# Changing an antibody against a YCII-related domain

The target is a YCII-related domain-containing protein from Bacteroidota.

Target sequence: MPHYMLKLVPCRPSFAQDMTDAERAVMMEHIAYWKPYLEDGTMIVFGPVADPAGAYGLGIVAVDSEEQAKQLMADDPASKINTYEYYPMRAVTKG

The binder is an antibody Fv, numbered sequentially along each chain.

Starting sequences: VH: EVQLVQSGAEVKKPGASVKVSCKASGYTFTDYFMYWVRQAPGQGLEWIGEIVIFNLKTNFNEKFKSRATLTVDTSTSTAYLELSSLRSEDTAVYYCARYGLTYYWGQGTLVTVSS VL: DIQMTQSPSSLSASVGDRVTITCKASQNVNALLAWFQQKPGKAPKGLIYSASNLQSGVPSRFSGSGSGTDFTLTISSLQPEDFATYYCQQKRSLPRTFGQGTKVEIK

Predicted structure:
């Protein structure tokens, strides 16, 4: 099964420190969006990465195709304000 | 003091269009999203859609998607809802609301659709 | 669409009463639920966000609880200014949907 690393790049470098009320609301929806996918195994792990050059979101998905990964990212409420990058990944899992 | 001031009441015939304005003040307009919600007489609240002001992305309730247009004018800090092909069941008070954890609401605009 | 069902549709109460309003979602909405108050001829006013968080300026007699599909708004001691219609709204999915409302009337 193909895996993709999803990188959610904030609209500005200071996003994690100065989110508006609207942006905080979107990020709560973003967490709720991925939770059922964590439960069904599509999302293996997700969360913020504390990179000193600027925090970003990371997720690792196990999907049937690149098209499925694109659709999952497009449906994420965070796509209204932040931008996804994604990369194919050869995952080693505890399996 | 966040304020959302909407345009005045409108009377329209079936098949016409209406454009409701919502002028924002007291905050940085482009930092937020605008929701549009309506309430038919004696009825509950119905979400029409949203616009993310800084990038102009929109999402709609499918019920309105073919007839509703959301736009903004950042130079005047004003959001607009345009609803086309009006029917009598579109008679309602139309509200703008600034989206967030907390909402700020406009005063509402009565749109009456009658022959 | 996620349907939101409020109970009761209306109630009569006296000043000082404890009032409880429930809201049931047709699907799990986590804690992404808001409560609003609306008086006749006025725009809605926010009370509670994220199921249990009191908005700034809202009296402490209001509280919210619940998660998943079952939510409660409580007014611990009803005041004269609390006679209004109350709505819940889910913010989990698009379209956003509201409960049908609960009218709180003076007895």
């Amino acid at each position: 099964m193909p895996h993709y690393m999803l990188k959610l790049v904030p609209c500005r470098p200071s996003f994690a420190q100065d989110m508006t009320d609207a942006e905080r609301a979107v990020m709560m929806e973003h967490i709720a969006y991925w939770k059922p996918y964590l439960e069904d195994g599509t999302m293996i792990v997700f969360g913020p990465v504390a990179d000193p050059a600027g925090a970003y979101g990371l997720g690792i998905v196990a999907v049937d195709s690149e098209e499925q990964a694109k659709q999952l990212m497009a449906d994420d409420p965070a796509s209204k304000i932040n931008t996804y990058e994604y990369y194919p990944m050869r995952a080693v899992t505890k399996g | 003091e966040v304020q959302l001031v909407q345009s005045g009441a409108e009377v329209k015939k079936p098949g016409a269009s209406v454009k409701v304005s919502c002028k924002a003040s007291g905050y940085t307009f482009t930092d937020y999203f605008m929701y549009w919600v309506r309430q038919a007489p004696g009825q509950g609240l119905e979400w029409i859609g949203e616009i993310v002001i800084f990038n102009l992305k929109t999402n709609f309730n499918e019920k309105f998607k073919s007839r509703a247009t959301l736009t903004v004018d950042t130079s005047t800090s004003t959001a607009y809802l345009e609803l086309s092909s009006l029917r009598s069941e579109d008679t309602a008070v139309y509200y703008c609301a600034r989206y967030g954890l907390t909402y700020y609401w406009g005063q509402g605009t009565l749109v009456t659709v009658s022959s | 669409d996620i349907q939101m069902t409020q109970s009761p549709s209306s109630l009569s109460a006296s000043v000082g009463d404890r009032v409880t309003i429930t809201c049931k979602a047709s699907q799990n909405v986590n804690a992404l639920l808001a409560w609003f108050q609306q008086k006749p001829g006025k725009a809605p006013k926010g009370l509670i966000y994220s199921a249990s968080n009191l908005q700034s300026g809202v009296p402490s007699r209001f509280s919210g609880s619940g998660s998943g599909t079952d939510f409660t708004l409580t007014i611990s001691s009803l005041q004269p200014e609390d006679f209004a219609t109350y709505y819940c709204q889910q913010k989990r999915s698009l379209p956003r949907t509201f409960g049908q409302g609960t009218k709180v009337e003076i007895k």

The site is mostly helical, spanning the target's Thr20 to Tyr37 and Asp75 to Ile81. All structures and effects described here are computed predictions that no experiment has verified. Each step changes the parent sequence, the best design up to that point.

Step 1. Relative to the parent sequence, tyrosine in place of heavy-chain Phe33, methionine in place of heavy-chain Phe54 and aspartate in place of light-chain Asn30 together lower predicted affinity. Both phenylalanines rest on the target's Ile81, and Phe33 also meets its Val26. Added polarity or a lost ring may suit this nonpolar patch poorly, but the variant's placement is too uncertain to tell.

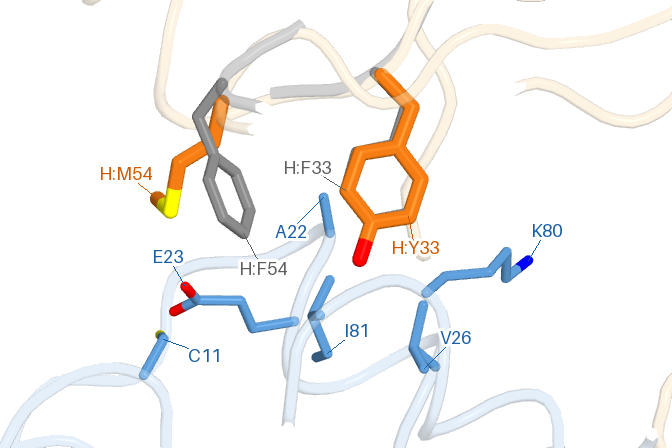
Heavy-chain tyrosine in place of Phe33 and methionine in place of Phe54 near the target's Val26 and Ile81, with old side chains gray, new ones orange and target residues blue. Here and below, any dashes link polar atoms that lie close in one sampled model; a bond that most other predictions lack is treated as absent in the text.

Step 2. With heavy-chain asparagine in place of Tyr99, methionine in place of Leu101 and histidine in place of Thr102, predicted recognition is far poorer. The original CDR-H3 residues cover the target's Ala22 and Ala25 and hydrogen-bond to its Asp21 and Glu29. No reliable arrangement emerges for the variant, and the loss cannot be assigned to one change.

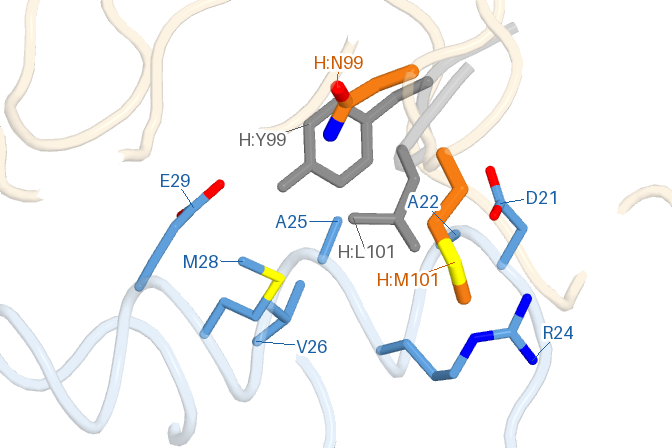
Heavy-chain asparagine in place of Tyr99 and methionine in place of Leu101, overlaid on the parent's pose near the target's Asp21, Ala25 and Glu29.

Step 3. Valine in place of heavy-chain Tyr32, with alanine in place of light-chain Ser50, weakens predicted binding. The tyrosine lies against the target's Ala22, while the serine only grazes its Met28. Both replacements are smaller and may leave gaps, although their contacts cannot be modelled dependably.

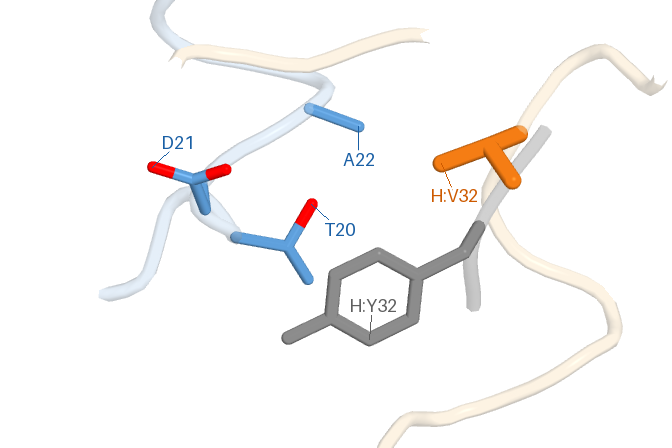
Valine in place of heavy-chain Tyr32 beside the target's Thr20, Asp21 and Ala22.

Step 4. Once leucine is introduced in place of heavy-chain Phe33, the predicted interaction weakens sharply. The model no longer settles on a binding position. Leucine is still hydrophobic, so the target's Val26 and Ile81 probably need the reach and flat face of the ring.

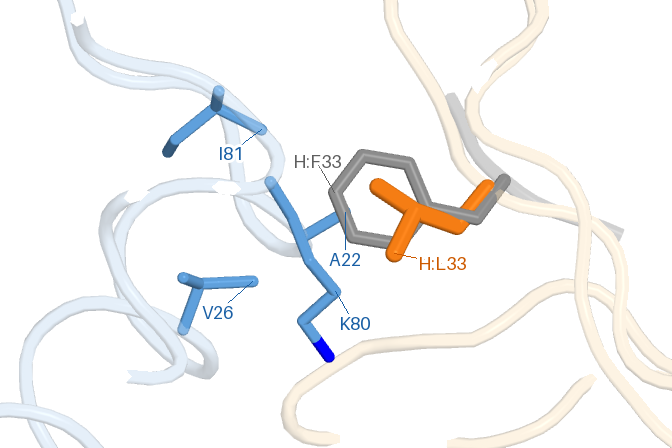
Leucine in place of heavy-chain Phe33 near the target's Val26 and Ile81.

Step 5. Against the parent sequence, tyrosine in place of heavy-chain Asn59 and isoleucine in place of light-chain Ser50 raise predicted affinity. The old residues hardly reach the target, whereas the tyrosine lies against its Lys80 and the isoleucine against its Met28 and Glu29. The extra nonpolar surface plausibly helps, though contacts also shift elsewhere, with heavy-chain Thr102 losing its hydrogen bond to the target's Asp21. Both changes carry forward.

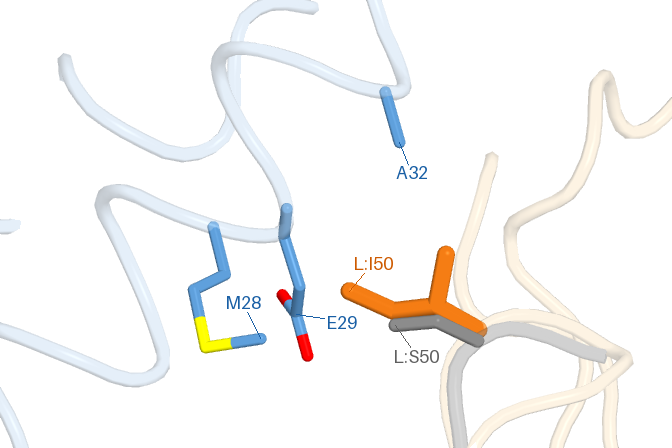
Isoleucine in place of light-chain Ser50 near the target's Met28, Glu29 and Ala32, with the old binder overlaid on the new pose.

Step 6. In the variant with phenylalanine in place of heavy-chain Tyr35, proline in place of light-chain Leu32 and histidine in place of light-chain Tyr49, predicted recognition is poorer. Proline meets the target's Ala32 instead of its Glu29 and Tyr33, histidine gives up Met28, and phenylalanine loses a faint contact with Lys80. Light-chain Asn30 and Arg92 also let go of the target's Tyr33, suggesting a loosened grip on this helix. The parent sequence stays.

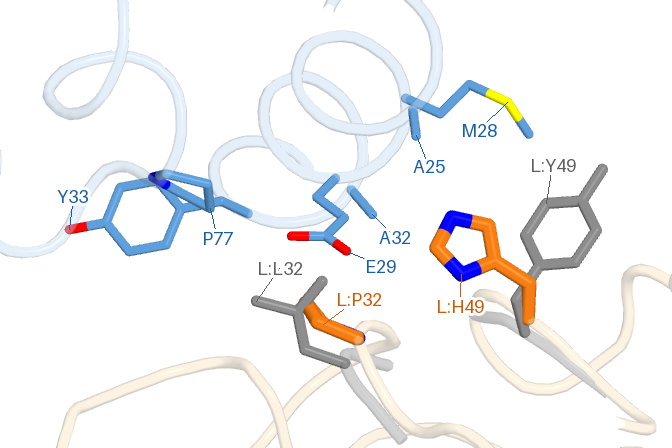
Light-chain proline in place of Leu32 and histidine in place of Tyr49 near the target's Met28, Glu29, Ala32 and Tyr33.

Step 7. Histidine in place of heavy-chain Tyr59, arginine in place of heavy-chain Tyr99 and tyrosine in place of light-chain Leu32 greatly weaken predicted binding. The original residues contact, respectively, the target's Lys80, its helix from Ala22 to Glu29, and its Glu29 and Tyr33. Any of these fits could be disturbed, and the modelled complex is too doubtful to show which.

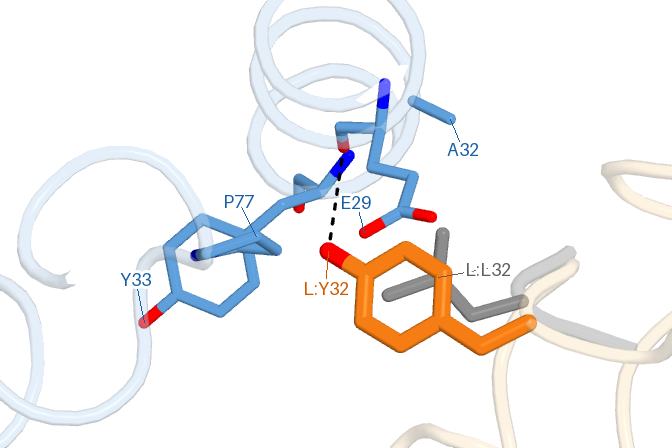
Tyrosine in place of light-chain Leu32 near the target's Glu29, Tyr33 and Pro77.

Step 8. Once phenylalanine alone goes in place of light-chain Leu32, the predicted interaction becomes much weaker. Leucine fits against the target's Glu29 and Tyr33, where a rigid aromatic ring may be too bulky. That would also fit step 7, although neither variant yields a trustworthy structure.

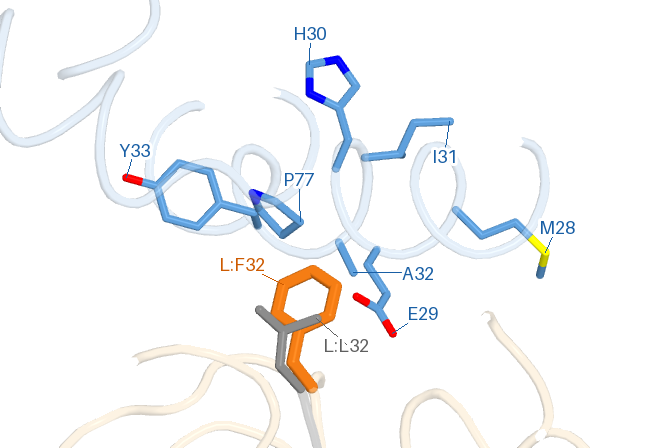
Phenylalanine in place of light-chain Leu32, overlaid on the parent's pose near the target's Glu29, Ala32 and Tyr33.

Step 9. Heavy-chain asparagine in place of Tyr32 and glycine in place of Phe54 keep predicted affinity near the parent's baseline. Asparagine retains only a trace of the tyrosine's contact with the target's Asp21 and Ala22, and glycine leaves its Ile81 altogether. These two rings may therefore contribute less than their contacts suggest. Neither change is kept.

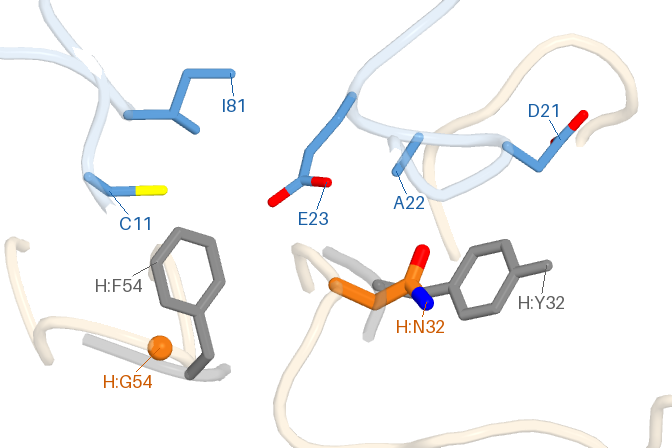
Heavy-chain asparagine in place of Tyr32 and glycine in place of Phe54 near the target's Ala22 and Ile81.

Step 10. With aspartate in place of light-chain Arg96, predicted recognition is greatly improved. The arginine forms a salt bridge with the target's Glu29 in the starting design, but in the current parent it only brings positive charge close to the target's Lys80. Aspartate makes no lasting contact, so the gain probably comes from relieving repulsion and making the surroundings of that lysine more negative. It joins the parent sequence.

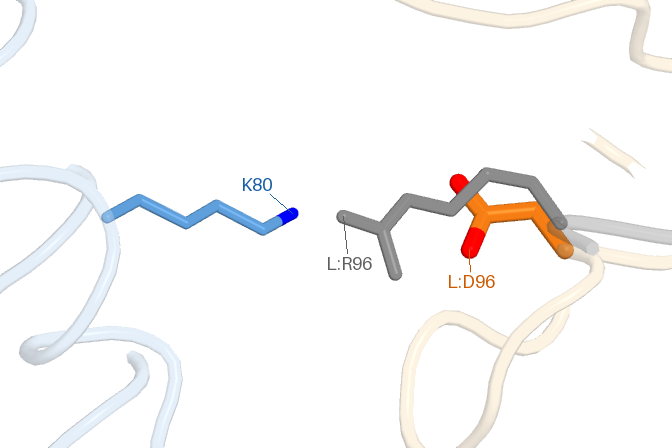
Aspartate in place of light-chain Arg96, shown with the target's Lys80.

Step 11. Heavy-chain isoleucine in place of Val52, isoleucine in place of Thr58 and phenylalanine in place of Tyr99 strengthen predicted binding. The longer Ile52 reaches firmly to the target's Lys80, while position 58 stays off the interface. Phe99 loses the tyrosine's hydrogen bonds but still covers the target's Ala25, Val26 and Glu29, suggesting that the ring matters more than the hydroxyl. All three are kept and share the credit.

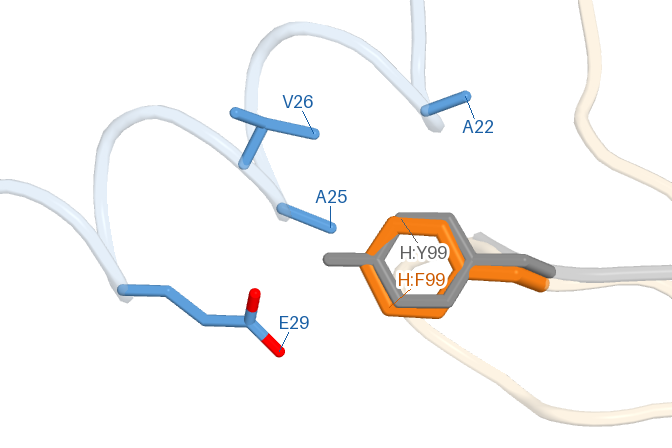
Phenylalanine in place of heavy-chain Tyr99 beside the target's Ala25, Val26 and Glu29.

Step 12. Once light-chain phenylalanine in place of Tyr49 and methionine in place of Lys91 are introduced, the predicted interaction weakens. The ring at position 49 shifts from the target's Met28 to its Ala25 and Glu29. Uncharged methionine cannot maintain the lysine's salt bridge to that glutamate, a plausible cause of the loss. The parent sequence stays.

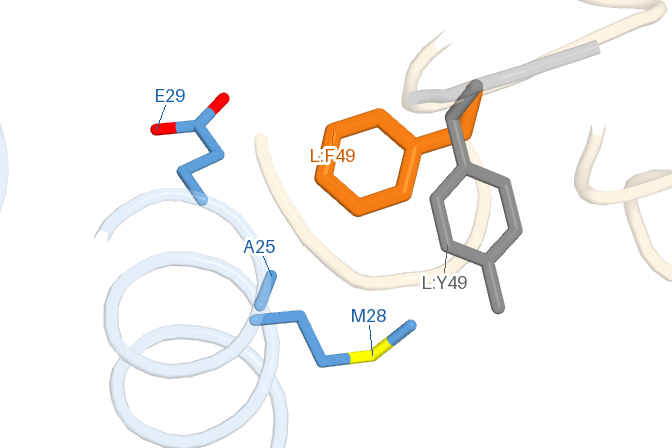
Phenylalanine in place of light-chain Tyr49 near the target's Ala25, Met28 and Glu29.

Step 13. Compared with the parent sequence, leucine in place of heavy-chain Gly100 lowers predicted affinity steeply. Glycine skims the target's Asp21, Ala22 and Ala25. Leucine presses on the first two, but heavy-chain Phe99 comes away from the target's Ala25 and Val26. The added side chain apparently wedges the loop off the helix, so the glycine remains.

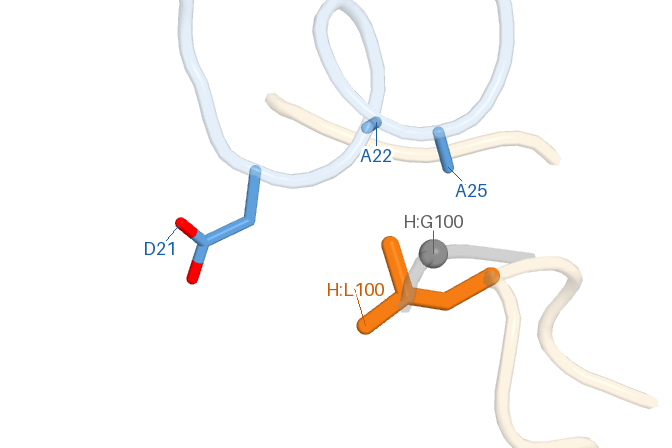
Leucine in place of heavy-chain Gly100 beside the target's Asp21, Ala22 and Ala25.

Step 14. In the variant with aspartate in place of heavy-chain Glu50 and phenylalanine in place of light-chain Tyr49, predicted recognition roughly equals the parent's. The shorter acid loses the salt bridge to the target's Lys80 at no evident net cost, while phenylalanine preserves the contact with its Met28. This points to the lysine change as the likelier problem in step 12. The parent sequence is retained.

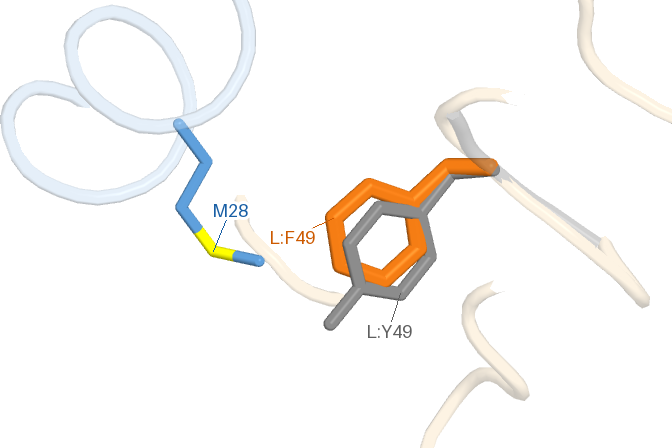
Phenylalanine in place of light-chain Tyr49 beside the target's Met28.

Step 15. Heavy-chain isoleucine in place of Arg98 and valine in place of Leu101 weaken predicted binding. Valine keeps the leucine's backbone hydrogen bond to the target's Asp21 and its contacts with Asp21 and Ala25. Isoleucine forfeits the arginine's salt bridge to that aspartate, which seems the more probable cause. Both are dropped.

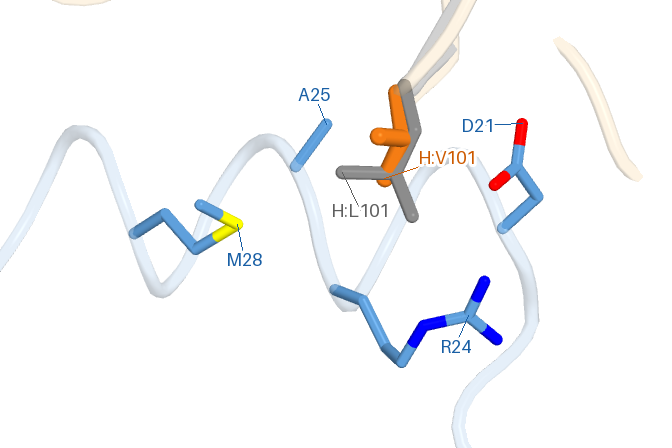
Valine in place of heavy-chain Leu101 near the target's Asp21, Arg24 and Ala25.

Step 16. Once light-chain asparagine in place of Tyr49 and asparagine in place of Leu94 are introduced, the predicted interaction strengthens. Position 49 withdraws from the target's Met28, position 94 makes no stable contact before or after, and light-chain Ile50 gains one with the target's Ala32. The contacts do not clearly explain the improvement. Both changes carry forward.

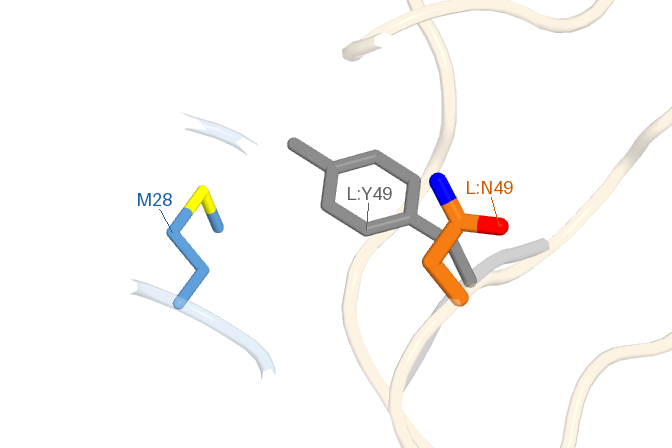
Asparagine in place of light-chain Tyr49, shown with the target's Met28.

Step 17. With the parent sequence as the baseline, glutamate in place of heavy-chain Leu101 leaves predicted affinity about level. It keeps the backbone hydrogen bond to the target's Asp21 and turns a simple contact with its Arg24 into a salt bridge. However, its negative charge also sits near Asp21, and the two effects may cancel. Leucine stays.

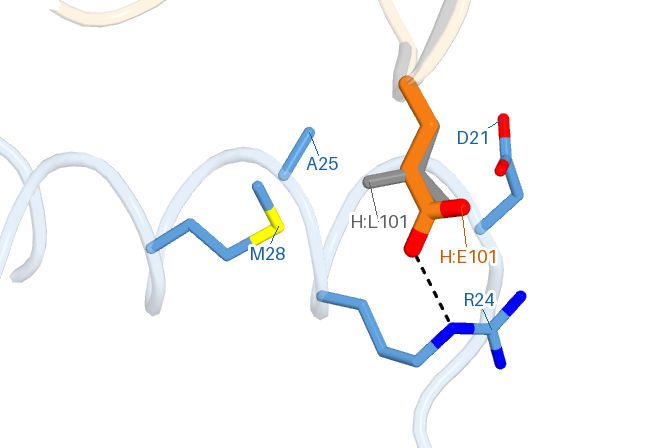
Glutamate in place of heavy-chain Leu101 near the target's Asp21 and Arg24.

The best design combines the changes from steps 5, 10, 11 and 16. Its interface is modelled with confidence, and its predicted binding is far stronger than that of the starting antibody.

Final sequences: VH: EVQLVQSGAEVKKPGASVKVSCKASGYTFTDYFMYWVRQAPGQGLEWIGEIIIFNLKIYFNEKFKSRATLTVDTSTSTAYLELSSLRSEDTAVYYCARFGLTYYWGQGTLVTVSS VL: DIQMTQSPSSLSASVGDRVTITCKASQNVNALLAWFQQKPGKAPKGLINIASNLQSGVPSRFSGSGSGTDFTLTISSLQPEDFATYYCQQKRSNPDTFGQGTKVEIK

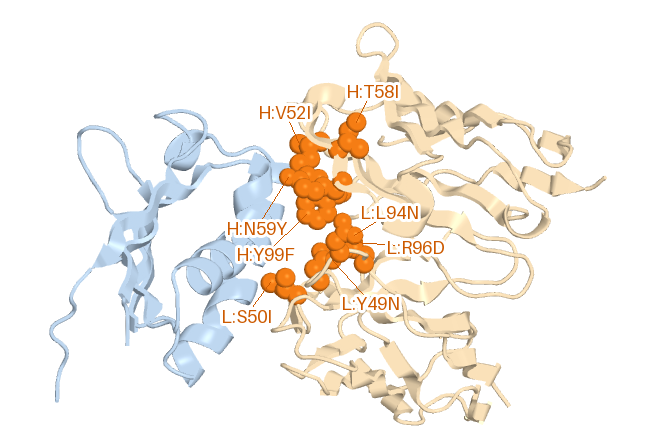
The whole final complex, with the target pale blue, the binder pale orange and side chains that differ from the start as orange spheres.

For this target, the predictions favor closely fitted nonpolar side chains. Heavy-chain position 33 suits phenylalanine against the target's Val26 and Ile81, and position 99 an aromatic ring over its Ala25, Val26 and Glu29, with glycine at 100 apparently leaving room. In the light chain, Leu32 fits against the target's Glu29 and Tyr33, and Ile50 covers its Met28 and Ala32. Heavy-chain Ile52 and Tyr59 pack against the target's Lys80, although these two and light-chain Ile50 are only tested alongside other changes.

The predictions also favor complementary charges: heavy-chain Arg98 opposite the target's Asp21, light-chain Lys91 opposite its Glu29, and an acid at light-chain position 96, in the vicinity of its Lys80. Light-chain Arg92 also pairs with the target's Asp75, but is never varied. Heavy-chain positions 32, 54 and 101 appear more tolerant. The modelled choices to avoid are positive charge near the target's Lys80, leucine for the ring at heavy-chain 33, bulk at heavy-chain 100 and an aromatic side chain at light-chain 32.